# Fitting a nanobody to the surface of MoaE

A surface that mixes charged and nonpolar side chains poses an awkward problem: a binder must cover the greasy parts without stripping water from polar groups it cannot pair. The site considered here lies on MoaE, a molybdenum cofactor biosynthesis protein from a Thermoplasmata archaeon, where acidic and basic helical residues sit beside a leucine, a proline and a tryptophan. All structures and binding outcomes below are computed, and none has been tested by experiment.

Target sequence: MSPVQALKELGAPGLGGIVLFVGRVRPDRTRLGRVRALTYESHRALALEEFRALEAEARERYEVGRIVIWHRIGTVPVAEPSVVIGAASAHRRAAFDATSMLIERLKSDVPLWKSERVRPGRPLRRRPSRGPARSAG

Starting nanobody: QVQLAESGGGLVQPGGSLRLSCSASGGKKRIGYSGWYRQAPGKQRELVASIGSRSPGLTNYADSVKGRFTISRDNVEKRVYLEMNNLKPEDTAVYYCNAVRGGQQYWGQGTQVTVSS

Computed backbone of the complex, before any changes:
């Protein structure tokens, strides 16, 4: 998975606006330790059907020419990209709106889930200084 | 946090029908992607049916239940249903409701379905 390759696939004459979202695995602290990787699983065929449906909806709602929706399956180490979403359009507003919709709908609609791979912490620790270890994205 | 609770299991004769219900509390306004799994003693948990988050949601069924089971969803009441018709002894299992939200799976505690003479 390469954000650079996604930019190449989104490029075309007349598509002057490109928006790309790259989601990377963060080393969040949890009660069980610091995250070192995330393992993603899905119902592959159903996930691909949902991707196609989301792309079609984005094209219906927005004037976009090209769309990318890429997500890794399996174990993704900290700092590596797990998801790349992007859209290209003649003008920037459509690209922003489509990309934003796709990001939010991927989180809510697609049968894709993750589990944390953590490095064990000390048994007795003060509360972590960071906010919540889990996030929707 | 999403909490799921199943109901509607029971004992039924072969050829009978049951309707399972799964209620969701907490979390977002709608359930989203959801499914029913089952696990018979000594076997692995298997997917029975799933429904996507769109309206109408994309459905998928295990081959062993196609034409007999129907999954549906009520986003207003935050419920997922499994209508089970023409039940067979091999459908005997604990049935679990499943939902996926924000990249995490949520499970109910299960409801027993027993198909026996």
């Amino acid at each position: 998975m390469s954000p650079v390759q996604a930019l190449k696939e989104l490029g075309a004459p007349g598509l002057g606006g490109i928006v790309l979202f790259v989601g990377r695995v963060r080393p969040d602290r949890t009660r069980l330790g610091r995250v070192r990787a995330l393992t993603y699983e899905s119902h592959r065929a159903l996930a691909l059907e949902e991707f196609r449906a989301l792309e079609a909806e984005a094209r219906e709602r927005y004037e976009v020419g090209r769309i990318v929706i890429w997500h890794r399956i399996g174990t993704v180490p900290v700092a590596e990209p797990s998801v790349v979403i992007g859209a290209a359009s003649a003008h920037r507003r459509a690209a922003f709106d489509a990309t934003s919709m796709l990001i939010e709908r991927l989180k809510s609609d697609v049968p894709l889930w993750k589990s944390e791979r953590v490095r064990p912490g000390r048994p007795l620790r003060r509360r972590p200084s960071r906010g919540p270890a889990r996030s929707a994205g | 946090q999403v909490q799921l609770a199943e109901s509607g299991g029971g004992l039924v004769q072969p050829g009978g029908s049951l309707r399972l219900s799964c209620s969701a509390s907490g979390g977002k306004k709608r359930i989203g992607y959801s499914g029913w799994y089952r696990q018979a003693p000594g076997k692995q948990r298997e997917l029975v049916a799933s429904i996507g988050s769109r309206s109408p949601g994309l459905t998928n069924y295990a081959d062993s239940v196609k034409g007999r089971f129907t999954i549906s969803r009520d986003n207003v009441e935050k419920r997922v249903y499994l209508e089970m018709n023409n039940l067979k002894p091999e459908d005997t299992a604990v049935y679990y409701c499943n939902a996926v939200r924000g990249g995490q799976q949520y499970w109910g505690q299960g409801t027993q379905v027993t198909v026996s003479s």

Numbering runs sequentially along each chain, without an antibody scheme. Every swap is in the nanobody, and each trial is compared with the incumbent, the best design so far.

At the outset, the binder's CDR1 and CDR2 face the target's helices and nearby loops, with Tyr33 against target His43, Leu46 and Pro111. CDR3 lies along the target strand bearing Trp113 and Lys114.

## The His43 patch and the Trp113 strand

Trial 1 swaps Gly32 to Leu in CDR1 and Ser50 to Tyr in CDR2. Computed binding goes up, and this design becomes the incumbent. Gly32 only grazes target Ser108, whereas leucine rests on Ser108 and Asp109. Ser50 scarcely reaches target Leu46, while tyrosine covers both Leu46 and His43. The larger side chains plausibly fill empty space, although the pose also shifts and binder Arg54 gains a salt bridge to target Glu50.

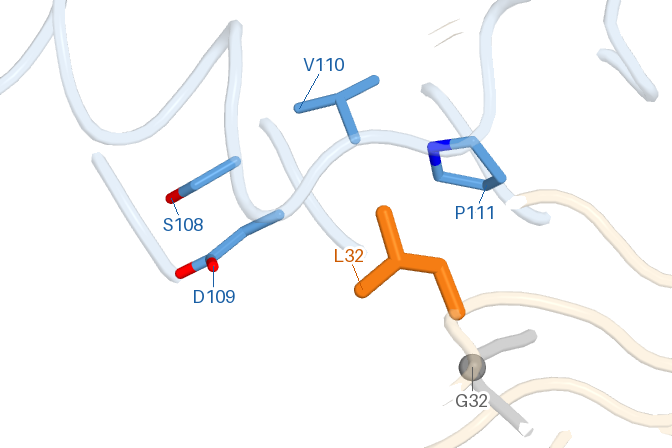
Gly32 to Leu beside target Ser108 and Asp109, with the old side chain in gray, the new one in orange and target residues in blue. These views use one predicted model apiece and draw its polar contacts as dashes; a bond that most other predictions lack is treated as absent in the text.

Trial 2 changes Val100 to Ile and Gly103 to Gln, both in CDR3. The pair is expected to enhance affinity and is carried forward. Isoleucine keeps valine's contacts with target Pro111 and Trp113. Glutamine preserves the backbone hydrogen bond to target Lys114 and adds packing against Lys107, Leu112 and Lys114. The likely benefit is more buried surface around an intact backbone pairing.

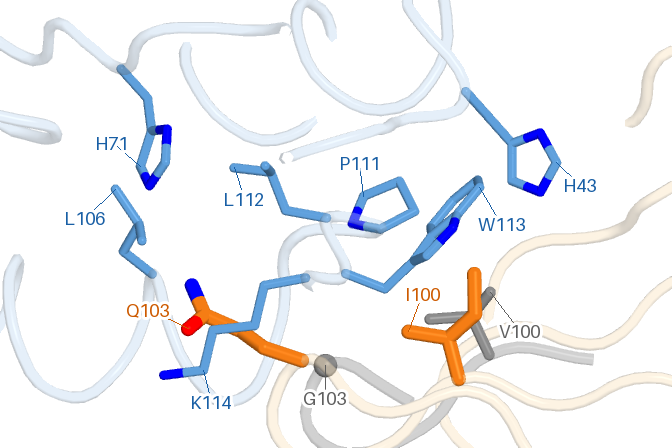
Val100 to Ile and Gly103 to Gln near target Pro111, Leu112, Trp113 and Lys114.

Trial 3 takes Tyr50 to Ser and Gln103 to Ser. The result is expected to be a much weaker binder, so the incumbent stays. No reliable pose emerges, but serine is presumably too short to replace either tyrosine's cover of target His43 and Leu46 or glutamine's packing along the strand.

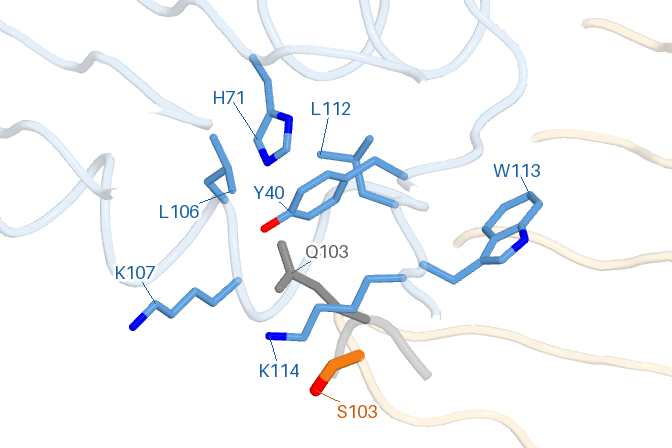
Gln103 to Ser, with target Lys107, Leu112 and Lys114.

## The helical face and its flanking loops

Trial 4 swaps Tyr33 to Pro and Arg54 to Gly. This is predicted to destabilize the complex greatly, and is discarded. Tyr33 packs broadly and hydrogen bonds to target Glu50 and the backbone of Asp109; proline, which has no hydrogen bond donor, meets only Ser108 in a shifted pose. Gly54 makes a backbone hydrogen bond to target Asp109 but forfeits arginine's salt bridge to Glu50. Losing both links to that glutamate may be costly.

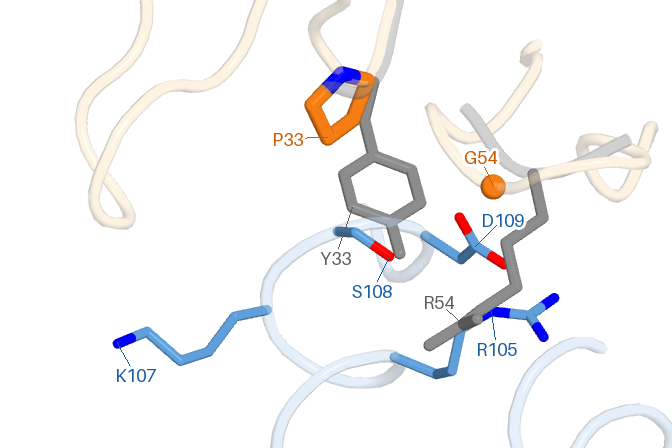
Tyr33 to Pro and Arg54 to Gly near target Arg105, Ser108 and Asp109, with the old binder laid onto the new pose.

Trial 5 combines Tyr50 to Phe, Leu58 to Tyr, Gly102 to Asn and Gln103 to Phe. Computed binding goes down, and the incumbent remains. Phe50 keeps tyrosine's partners, Asn102 adds a backbone hydrogen bond to target Lys107, and Phe103 additionally reaches target Leu106. In CDR2, Tyr58 retains target Leu46 but loses Glu49. These mostly preserved or expanded contacts do not explain the decline.

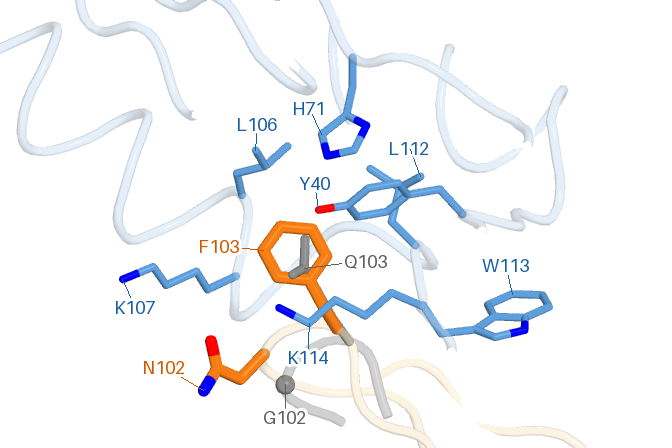
Gly102 to Asn and Gln103 to Phe beside target Leu106, Lys107, Leu112 and Lys114.

Trial 6 changes Tyr50 to Ala and Ile100 to Ser. The swaps are expected to reduce affinity sharply and are dropped. The pose moves, with Ala50 touching target His43 but no longer Leu46. Ser100 hydrogen bonds to target Trp113 but lets go of Pro111. A new polar bond apparently cannot repay the loss of nonpolar packing at both places.

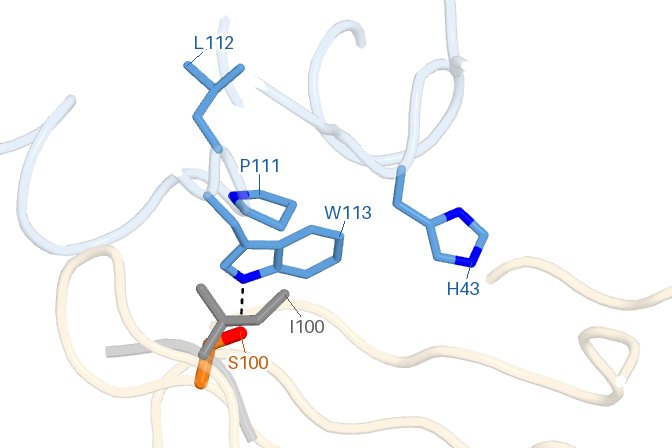
Ile100 to Ser near target Pro111 and Trp113.

Trial 7 makes the swaps Tyr33 to Asn, Leu58 to Phe, Ile100 to Asp and Gly102 to Phe. The set is computed to be highly unfavorable and is not kept. Without a dependable pose, the cause is uncertain. Asn33 lacks the ring that covers target Leu46 and Pro111, and Asp100 would bring a charge to the nonpolar faces of Pro111 and Trp113.

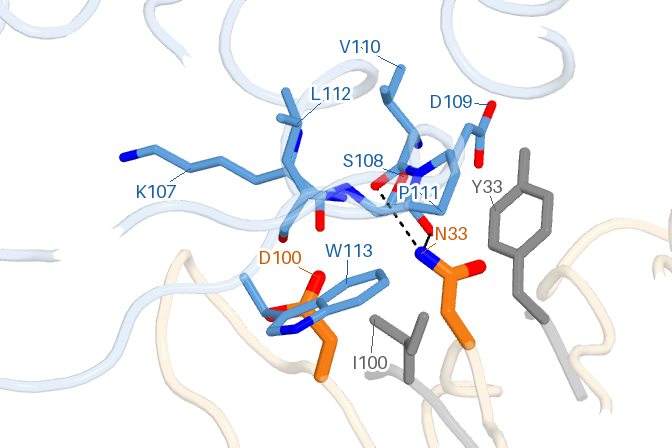
Tyr33 to Asn and Ile100 to Asp, with target Asp109, Pro111 and Trp113.

Trial 8 swaps Leu32 to Gly, Tyr33 to Trp, Leu58 to Arg and, in CDR3, Gln105 to Lys. Together they are predicted to stabilize the complex, giving a new incumbent. Tryptophan keeps tyrosine's hydrogen bonds, and its packing now includes target Val110 in place of Asp109. Gly32 and Arg58 give up leucine's packing and only skim the target, while Lys105 stays on target Trp113.

The pose also shifts, adding hydrogen bonds from binder Tyr37 to target His43 and from binder Ser53 to target Asp109, plus a salt bridge from binder Arg54 to target Glu57. The gain may come from this overall reseating. Leu32, part of an earlier improvement, is evidently dispensable here.

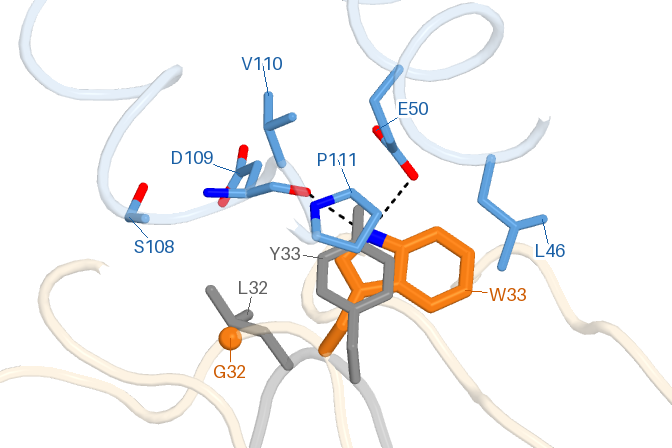
Tyr33 to Trp and Leu32 to Gly among target Leu46, Glu50, Asp109, Val110 and Pro111.

## The strand edge and the acidic helix

Trial 9 changes Gln103 to Met and Lys105 to Gln. Computed binding is essentially unchanged, so the incumbent holds. Methionine keeps the backbone bond to target Lys114 and adds contact with Leu106, while glutamine lies on target Trp113 as lysine does. Binder Arg58 gains a salt bridge to target Glu50, without net benefit. Both swapped positions seem to tolerate other long, flexible side chains.

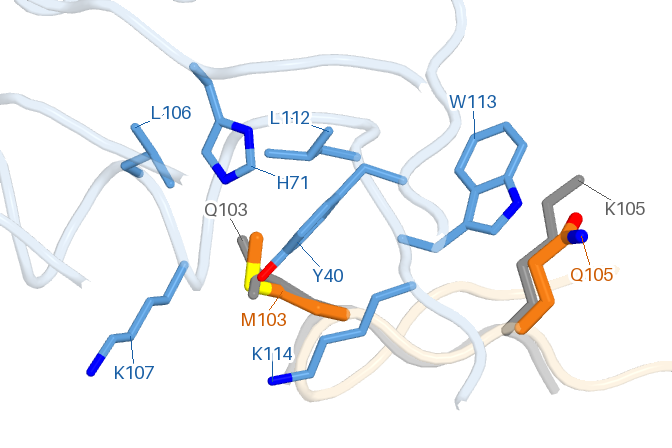
Gln103 to Met and Lys105 to Gln along target Leu112, Trp113 and Lys114.

Trial 10 swaps Arg30 to Thr in CDR1, Arg58 to Ile, and Tyr106 to Ile in CDR3. Computed binding goes down steeply, and the variant is set aside. Positions 30 and 106 have no lasting target contact before or after, and Ile58 packs against target Leu46 and Glu49 more than arginine does. However, binder Tyr37 and Ser53 lose their hydrogen bonds to the target. The harm may be indirect, perhaps through altered loop support.

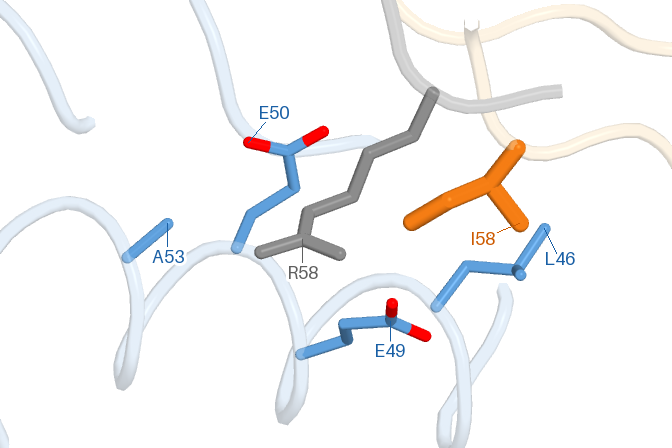
Arg58 to Ile facing target Leu46, Glu49, Glu50 and Ala53.

Trial 11 brings Arg30 to Tyr, Ser53 to Arg, Arg58 to Glu and Gln103 to Lys. This variant is expected to be a far weaker binder and is not retained. No trustworthy pose is found, though charge repulsion is a reasonable suspect: Glu58 would face target Glu49 and Glu50, and Lys103 would adjoin target Lys114. Arg53 also replaces a small side chain that hydrogen bonds to target Asp109.

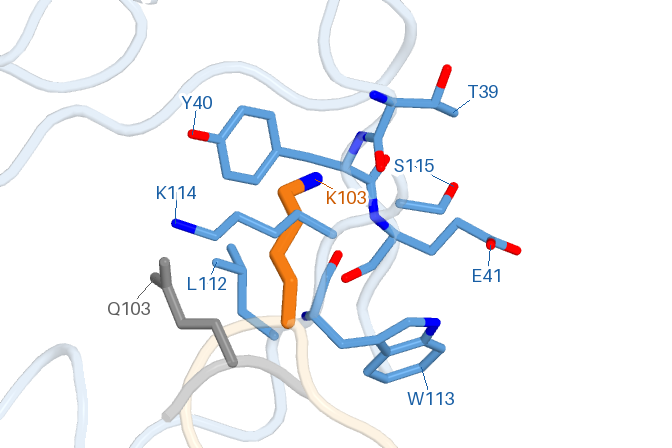
Gln103 to Lys near target Leu112, Trp113 and Lys114, with the variant laid onto the earlier design's pose.

Trial 12 swaps Arg54 to Lys, Gly102 to Leu and Lys105 to Ile. The combination is computed to be favorable and becomes the incumbent. Lys54 keeps the salt bridge to target Glu50, loses the one to Glu57 and lies against Asp109, still close to the like charge of target Arg105. Leu102, like glycine, only brushes target Lys107, and Ile105 offers target Trp113 a wholly nonpolar partner. Binder Arg58 now pairs with target Glu50, while binder Tyr37 and Tyr50 add packing on target His43 and Leu46, respectively. The benefit may be spread across these adjustments.

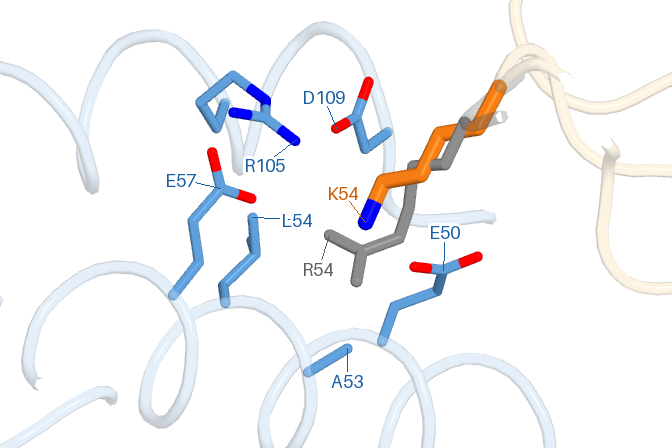
Arg54 to Lys among target Glu50, Glu57, Arg105 and Asp109.

## Around Pro111

Trial 13 changes Ile100 to Phe and Leu102 to Asp. The pair is expected to reduce affinity greatly, leaving the incumbent in place. Phenylalanine loses isoleucine's hold on target Pro111 and Trp113 and merely grazes Leu112, suggesting that shape matters as well as hydrophobicity. Asp102 forms no salt bridge with nearby target Lys107 or Lys114, and binder Trp33 loses its hydrogen bond to target Glu50.

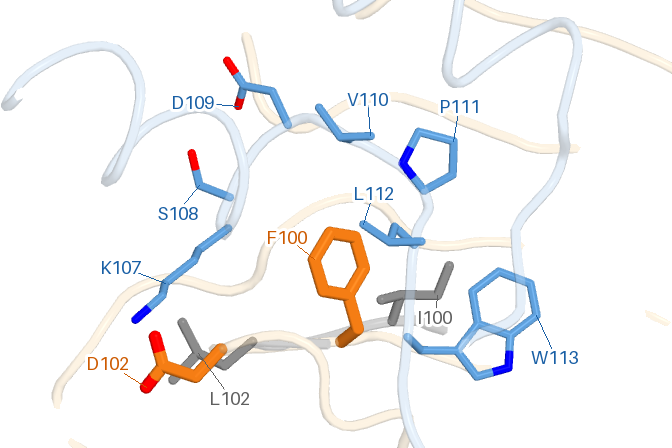
Ile100 to Phe and Leu102 to Asp near target Lys107, Pro111, Leu112 and Trp113.

Trial 14 takes Trp33 to Met and Ile105 to Leu. These swaps are predicted to destabilize the complex severely and are not adopted. Leu105 still rests on target Trp113. In a shifted pose, Met33 gains a backbone bond to target Ser108 but loses Leu46 and the hydrogen bonds to Glu50 and Asp109. Position 33 is the likelier cause, since methionine has neither a ring nor a side-chain donor.

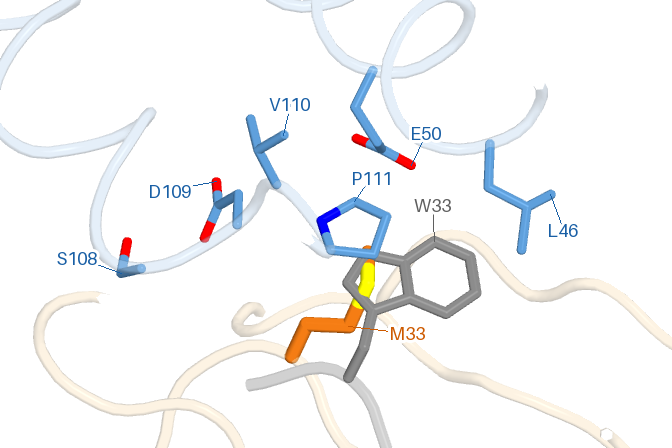
Trp33 to Met among target Leu46, Glu50, Ser108, Asp109 and Pro111.

Trial 15 swaps Tyr50 to Asn, Ile100 to Met and Leu102 to Val. Computed binding goes down sharply, and the incumbent stands. Met100 keeps target Pro111 and Trp113 and adds Leu112, while Val102 stays peripheral. Asn50, however, hardly reaches target His43 or Leu46, and binder Trp33 again loses its bond to target Glu50. Removing the ring at 50 is the most evident liability.

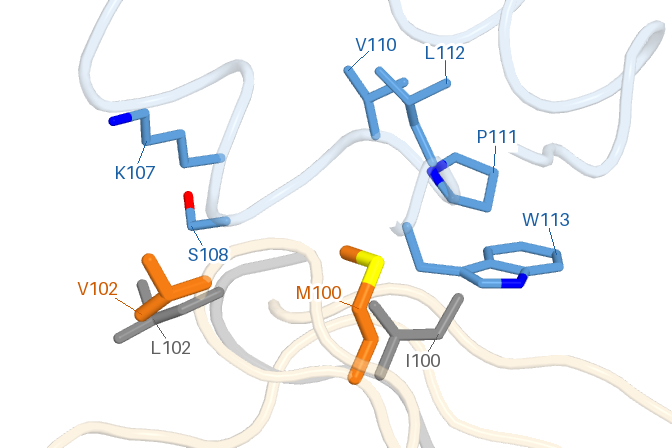
Ile100 to Met and Leu102 to Val near target Lys107, Pro111, Leu112 and Trp113.

## What the site asks of a binder

The best design comes from trial 12 and carries the accumulated swaps of trials 1, 2 and 8, with position 32 back at glycine. Its interface is modelled with confidence, and it is expected to be a much stronger binder than the start.

Final nanobody: QVQLAESGGGLVQPGGSLRLSCSASGGKKRIGWSGWYRQAPGKQRELVAYIGSKSPGRTNYADSVKGRFTISRDNVEKRVYLEMNNLKPEDTAVYYCNAIRLQQIYWGQGTQVTVSS

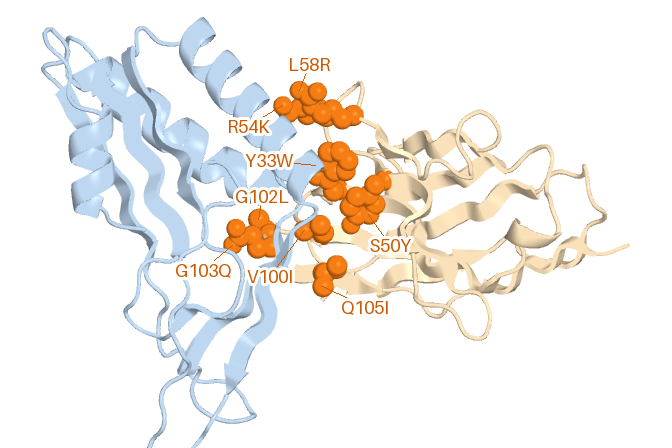
The final complex, with the target in pale blue, the binder in pale orange and side chains that differ from the start as orange spheres.

Because swaps always come in groups, each positional preference is an inference. The predictions favor an aromatic hydrogen bond donor, tryptophan or tyrosine, at binder position 33, covering target Leu46 and Pro111 while bonding to Glu50 and the Asp109 backbone. They favor tyrosine at 50 over target His43 and Leu46, supported by binder framework residues Tyr37 and Asn60. Lysine or arginine at 54 and arginine at 58 suit the target's acidic helix around Glu50.

In CDR3, the models favor a compact, branched side chain such as isoleucine at 100, against target Pro111 and Trp113. Position 103 pairs with the target Lys114 backbone and accepts glutamine or methionine. Position 105 is more permissive, with isoleucine on target Trp113 in the best design.

The predictions argue against small side chains at 50, loss of the ring at 33, polar or aromatic replacements at 100, and new charges facing their own kind at 58 or 103.